# Side-chain substitutions in a minibinder against a YmaF-like protein

Our target is a YmaF-like protein from Eubacteriales.

Target sequence: MGYRDRGYYPRPYPEEQRHVHEIQGSVKTAGAHPHEHRFCTVSGEAIPYGSNDHVHDVIFRTDYHGEHYHEFKGKTGCMVRVGDRHVHYLESITSIDDGHKHRFECATLIENPTGEGHY

Starting minibinder: QRLEERIRRVLRRMRRFLRSGRWEFIRRRGNVYRFRDINTGYTADAVPEGKYLDATIFDKNNRPIMMTLAFLPQ

The predicted pose of the binder on its target:
Amino acid sequence: MGYRDRGYYPRPYPEEQRHVHEIQGSVKTAGAHPHEHRFCTVSGEAIPYGSNDHVHDVIFRTDYHGEHYHEFKGKTGCMVRVGDRHVHYLESITSIDDGHKHRFECATLIENPTGEGHY
Amino acid sequence: QRLEERIRRVLRRMRRFLRSGRWEFIRRRGNVYRFRDINTGYTADAVPEGKYLDATIFDKNNRPIMMTLAFLPQ
């Protein structure tokens, strides 16, 4: 008996907890003059999805490259558990601005990493 | 909970990205809430609109460095 089974026991329904995720990332290179953008945002609250799972709404604007930026509005994937915490994966495309769009992929940070909603 | 505190929490959650520290509420003029980060000298003009926050971050020389759009959770 050399181990404990910890990774497969789900915590009670995170979708019933008020929580958000910080999200930051970079878009993939695109444009006639190849470039990237960075973004940082805060998700919406958990939205129940199926049995014992949830997603989050996401909205952001990227930083500028020259005089343009891009926008995104959509939803994360379902939760990805990491021990007793979780993250969400998101893969999508930005708005078309300055004649192009960018693909991107990211994971959120863990839920409420600063503890601000737990005091 | 006061609206400026909800806004402060959004700004605080971006601190790793902005390398900011602690945002303090300065004043409200109309629907614009102004904050200042003690660590960087950055300021923010934040406008809550329903469930969203639209904020512009300025560096210490009052130049805009970011226009953020985020959810404004309870």

Every structure and binding outcome we discuss is a computational prediction, and none has been measured.

## 1. F17E

We begin on the binder's first helix, where Phe17 rests against the target's Gln24, Arg38, Phe39 and Cys40. F17E makes predicted binding weaker, so we keep the starting design as the parent, the design we build on and compare against.

The variant has no reliable docked structure to inspect. We might have expected glutamate to pair with the target's Arg38, but any such attraction apparently fails to make up for the lost ring.

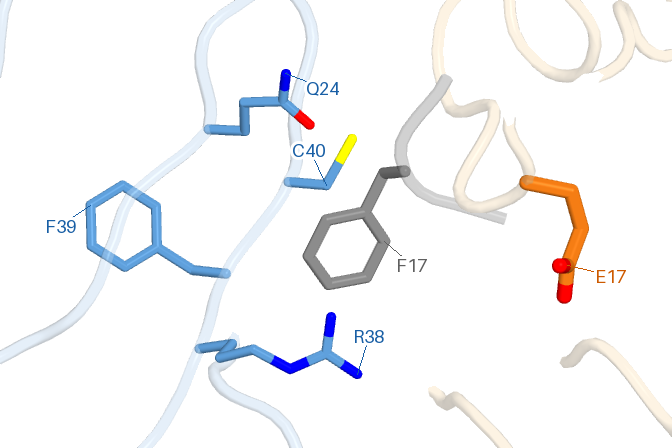
F17E is laid onto the parent's pose near the target's Gln24, Arg38, Phe39 and Cys40, with the old side chain gray, the new one orange and target residues blue. The close-ups each come from a single predicted structure, whose polar contacts are dashed; the text counts only contacts that most of the models share.

## 2. M66Y/L69M

Now we move to the binder's fifth strand. Met66 touches the target's Cys40, while Leu69 lies against the target's Ile59 and Arg61 and forms a backbone hydrogen bond to its Thr41. M66Y/L69M deserves a look, because it greatly improves predicted binding. This variant becomes the parent.

Tyr66 hydrogen-bonds to the target's backbone at Cys40 and Arg61 and contacts its Thr62 and Asp63. Met69 keeps leucine's partners, and the binder's Thr68 gains a hydrogen bond to the Arg61 backbone. It is tempting to credit tyrosine, which offers both a packing surface and a hydroxyl, but we cannot separate two substitutions made together.

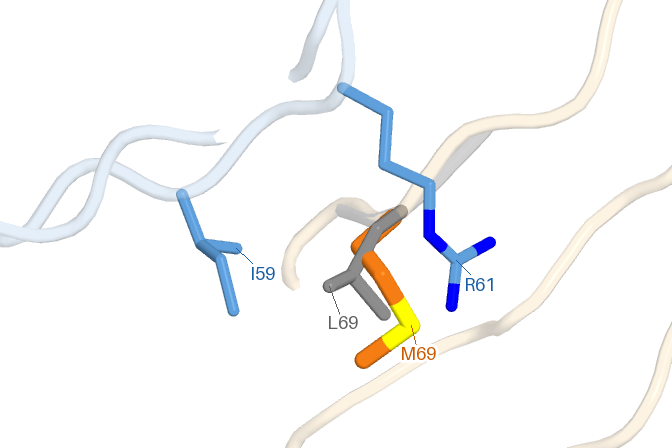
The L69M substitution is shown with the target's Ile59 and Arg61.

## 3. Y66M/T68I

Here we replace Tyr66 and Thr68, both of which hydrogen-bond to the target's backbone. When Y66M/T68I is introduced into the parent, predicted binding declines sharply.

Met66 touches only the target's Asp63, and Ile68 finds no consistent partner, although the binder's Met14 picks up the target's Thr41. Losing two hydroxyls that can bond to exposed backbone is a plausible cause, though we cannot divide the blame.

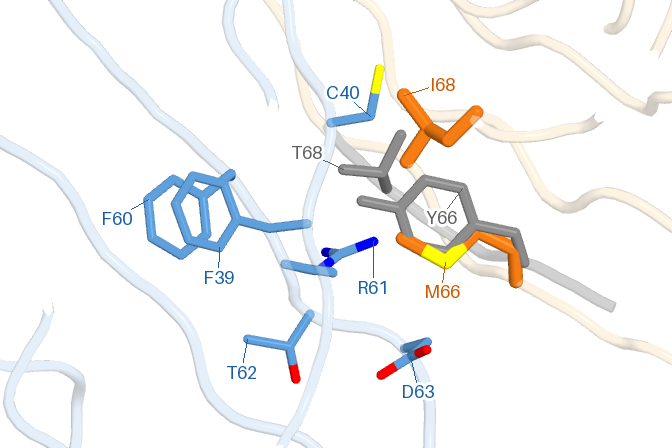
Y66M/T68I is shown with the target's Phe39, Cys40 and Phe60 through Asp63.

## 4. F71A

Further along the strand, Phe71 pairs backbone to backbone with the target's Val42 and covers its Ser43, Gly44, Asp57, Val58 and Ile59. We compare F71A with the parent, and the prediction is far worse.

Alanine keeps the backbone bond but no longer reaches target residues 57 to 59. The binder's Arg15, Thr68 and Ala70 lose contacts too, which suggests that the ring helps seat the wider interface.

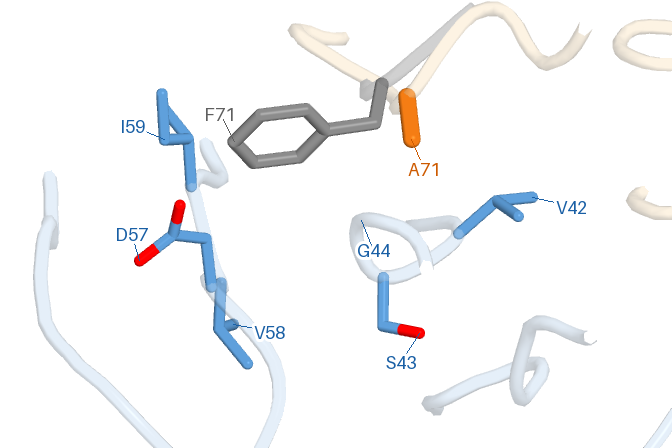
F71A is shown with the target's Val42 through Gly44 and Asp57 through Ile59.

## 5. F17D

Back on the helix, this parent's Phe17 contacts the target's Arg38, Phe39 and Cys40. The binder with F17D is predicted to be a much weaker candidate than the parent.

No dependable pose emerges. Aspartate is short and charged, probably a poor cover for this partly nonpolar patch.

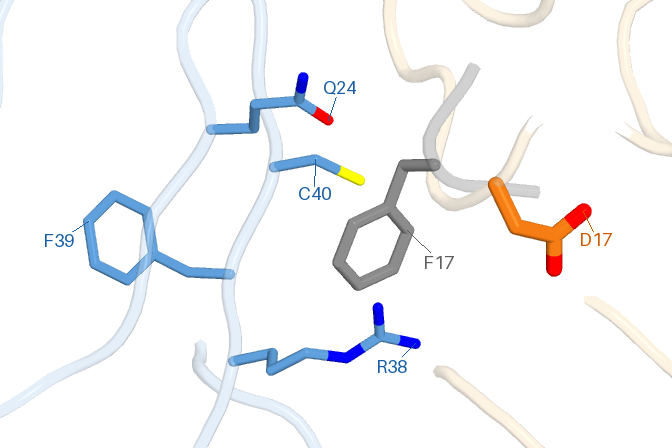
F17D is shown with the target's Gln24, Arg38, Phe39 and Cys40.

## 6. F17E

We revisit glutamate in place of that ring, this time with Tyr66 and Met69 present. F17E makes predicted binding much weaker.

Again the placement is uncertain. The changes on the strand evidently do not make Phe17 dispensable.

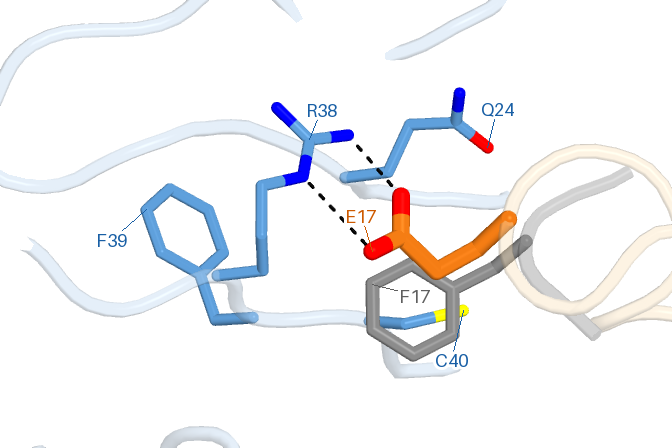
F17E is shown beside the target's Gln24, Arg38, Phe39 and Cys40.

## 7. A70Q

Ala70, on the binder's fifth strand, sits against the target's Thr41. A70Q merits attention because it severely impairs predicted binding.

We have no trustworthy complex, so the contacts cannot tell us why. Glutamine may simply need more room than there is where the two strands meet.

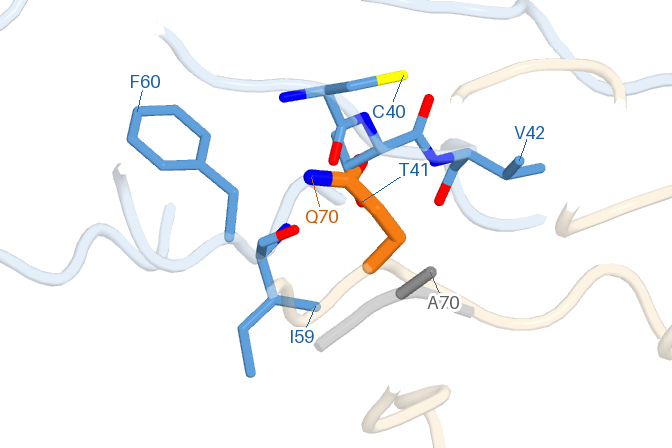
A70Q is laid onto the parent's pose near the target's Cys40, Thr41, Val42, Ile59 and Phe60.

## 8. F71W

Next we put tryptophan in place of Phe71, which spans target residues 42 to 44 and 57 to 59. When F71W enters the parent, predicted binding falls steeply.

Trp71 retains the bond to the target's Val42 but loses its Val58 and Ile59. The binder's Thr68 loses its hydrogen bond to the target's Arg61, while Met14 gains a contact with the target's Thr41. Notice that a smaller and a larger side chain both give up Val58 and Ile59, so shape probably matters more than bulk.

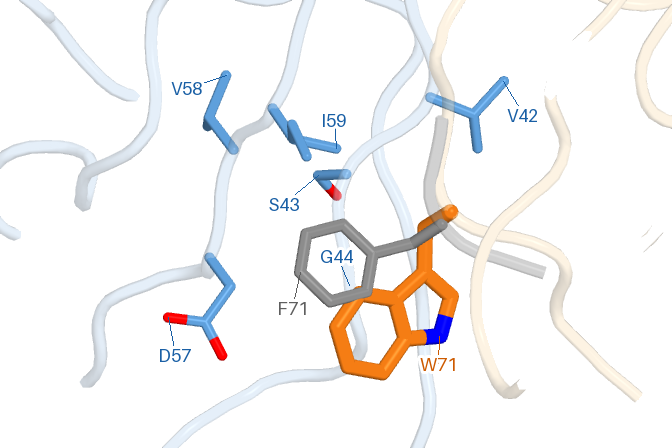
F71W is shown with the target's Val42 through Gly44 and Asp57 through Ile59.

## 9. F17L

What about leucine where Phe17 meets target residues 38 to 40? Set against the parent, F17L comes out far worse in predicted binding.

The variant cannot be placed with confidence. Leucine is uncharged, so the acids' charge is unlikely to be the whole story at this position.

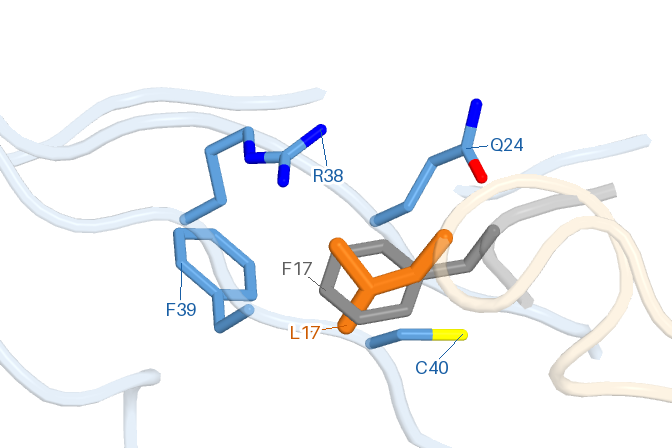
F17L is shown with the target's Gln24, Arg38, Phe39 and Cys40.

## 10. R15E

On the same helix, Arg15 forms a salt bridge with the target's Glu22. With R15E, we have a much weaker predicted binder than the parent.

There is no convincing pose, but reversing the charge would be expected to turn attraction to Glu22 into repulsion.

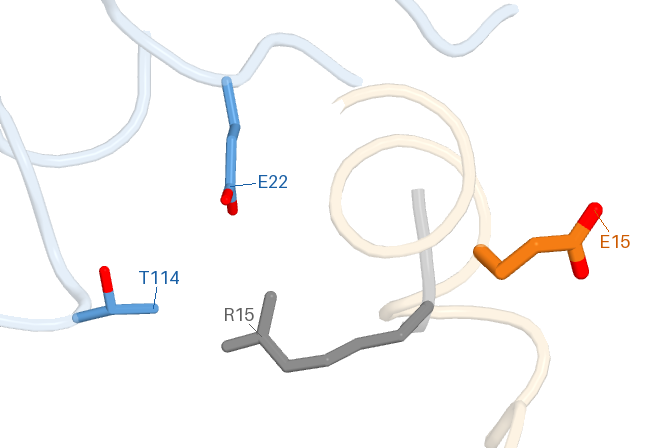
R15E is shown with the target's Glu22 and Thr114.

## 11. F17I

Now isoleucine replaces Phe17 against the target's Arg38, Phe39 and Cys40. F17I makes predicted binding far weaker.

The docking is again unreliable. Isoleucine branches close to the backbone and probably cannot match the ring's reach or flat face.

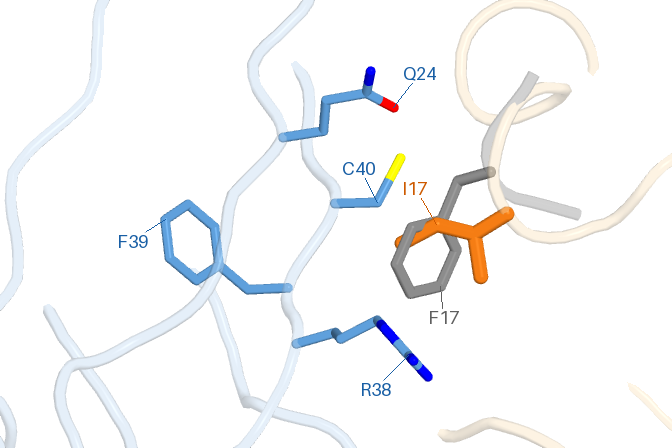
F17I is shown with the target's Gln24, Arg38, Phe39 and Cys40.

## 12. F17M

Methionine offers a longer, flexible chain at that same Phe17 contact. F17M is instructive, because it greatly impairs predicted binding.

This variant also lacks a credible pose. Two acids and three nonaromatic hydrophobic residues now fall short, suggesting that this patch favors the ring itself. We have not tested other aromatics here.

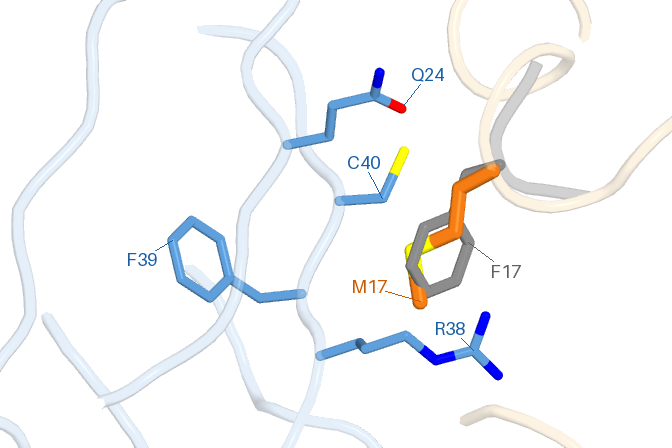
F17M is shown with the target's Gln24, Arg38, Phe39 and Cys40.

## 13. M67T

On the binder's fifth strand, Met67 only grazes the target's Arg61, Thr62 and Tyr64. When M67T is introduced, predicted binding improves, and we take this variant as the parent.

Thr67 hydrogen-bonds to the target's Arg61, and the binder's Thr68 gains a bond to the backbone of the target's Cys40. A short polar side chain seems more useful here than a loosely packed hydrophobic one.

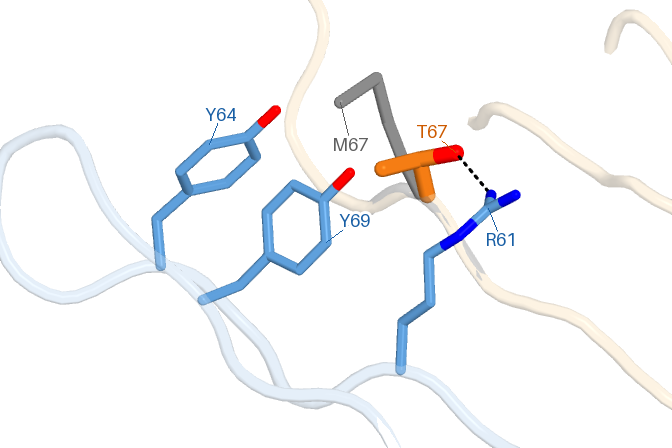
M67T is shown with the target's Arg61, Tyr64 and Tyr69.

## 14. M14W/T68E

Met14, on the helix, touches the target's Cys40, while Thr68 hydrogen-bonds to the target's backbone at Cys40 and Arg61. We weigh M14W/T68E against the parent, and predicted binding is far worse.

We get no reliable structure. Tryptophan may crowd the interface, and glutamate cannot donate a hydrogen bond as threonine does. Either or both could be responsible.

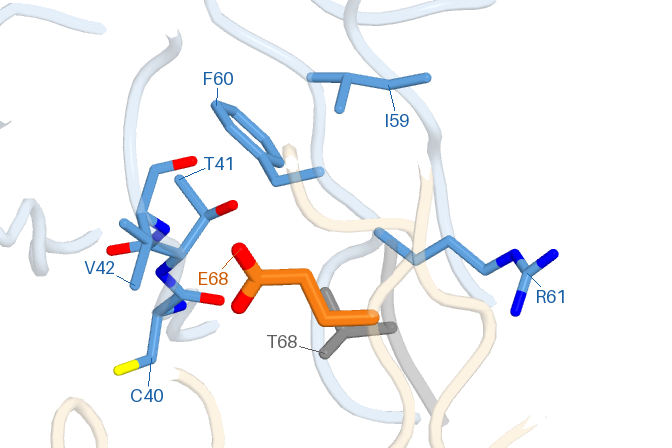
T68E is laid onto the parent's pose near the target's Cys40 through Val42 and Ile59 through Arg61.

## 15. T67S

Thr67 hydrogen-bonds to the target's Arg61, and T67S removes its methyl group while keeping the hydroxyl. This variant is a stronger predicted binder, and it becomes the parent.

Ser67 keeps that bond. The binder's Thr68 adds a backbone hydrogen bond to Arg61, and its Arg13 gains contact with the target's Val20. Perhaps the smaller side chain lets the strand settle closer.

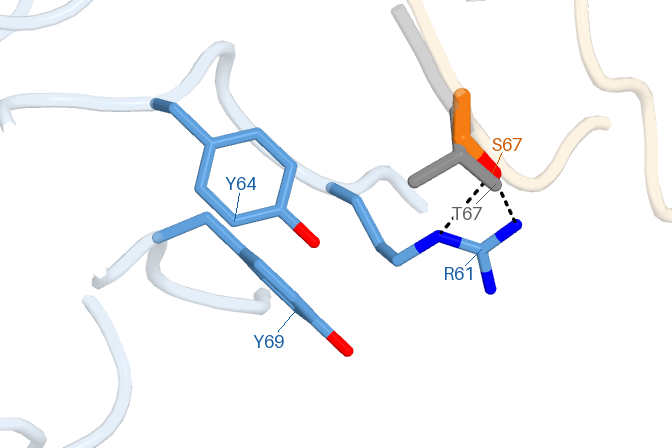
T67S is shown with the target's Arg61, Tyr64 and Tyr69.

## 16. S67R

Arginine now replaces Ser67, a hydrogen-bond partner of the target's Arg61. S67R makes predicted binding weaker, so the parent stays.

Arg67 brings a positive charge close to Arg61, and the binder's Thr68 loses the backbone hydrogen bond it gained with serine. Repulsion is a likely explanation, possibly compounded by size.

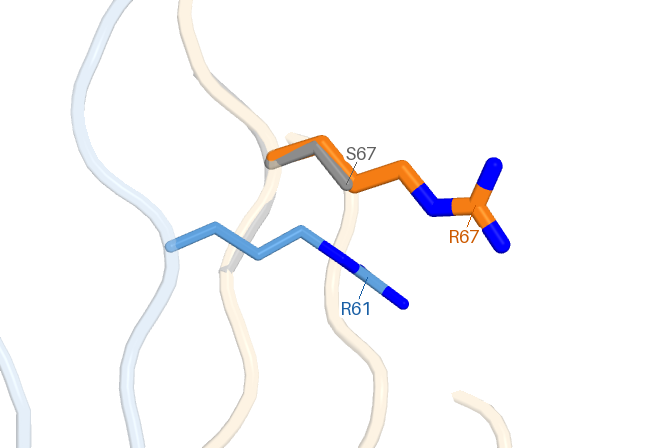
S67R is shown with the target's Arg61.

## What the predictions favor

Our best design carries M66Y/M67S/L69M. Its interface is modelled with confidence, and its predicted binding is far better than the starting design's.

Final minibinder: QRLEERIRRVLRRMRRFLRSGRWEFIRRRGNVYRFRDINTGYTADAVPEGKYLDATIFDKNNRPIYSTMAFLPQ

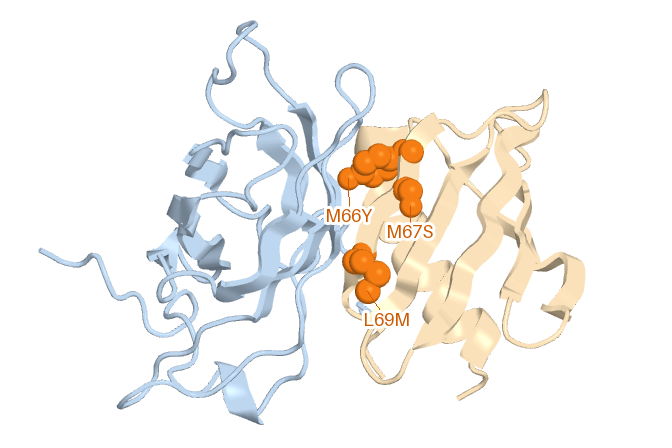
The final complex shows the target in pale blue, the binder in pale orange and the side chains that differ from the start as orange spheres.

For this target, the predictions favor a helix and a strand, each anchored by phenylalanine. On the helix, keep Phe17 against target residues 38 to 40 and a positive Arg15 near the target's Glu22. The binder's Arg12 and Arg16 also form salt bridges, to the target's Glu116 and Glu22 respectively, though we have not varied them.

On the strand, the predictions favor Phe71 reaching the target's Val58 and Ile59, with a small Ala70 beside it. Around the target's Cys40 and Arg61, they favor hydroxyls: Tyr66, Ser67 and Thr68, alongside a hydrophobic Met69. The evidence is clearest at position 67, since 66, 68 and 69 change only in paired substitutions.

They argue against acidic or aliphatic residues at binder position 17, alanine or tryptophan at 71, glutamine at 70, and like charges facing the target's Glu22 or Arg61.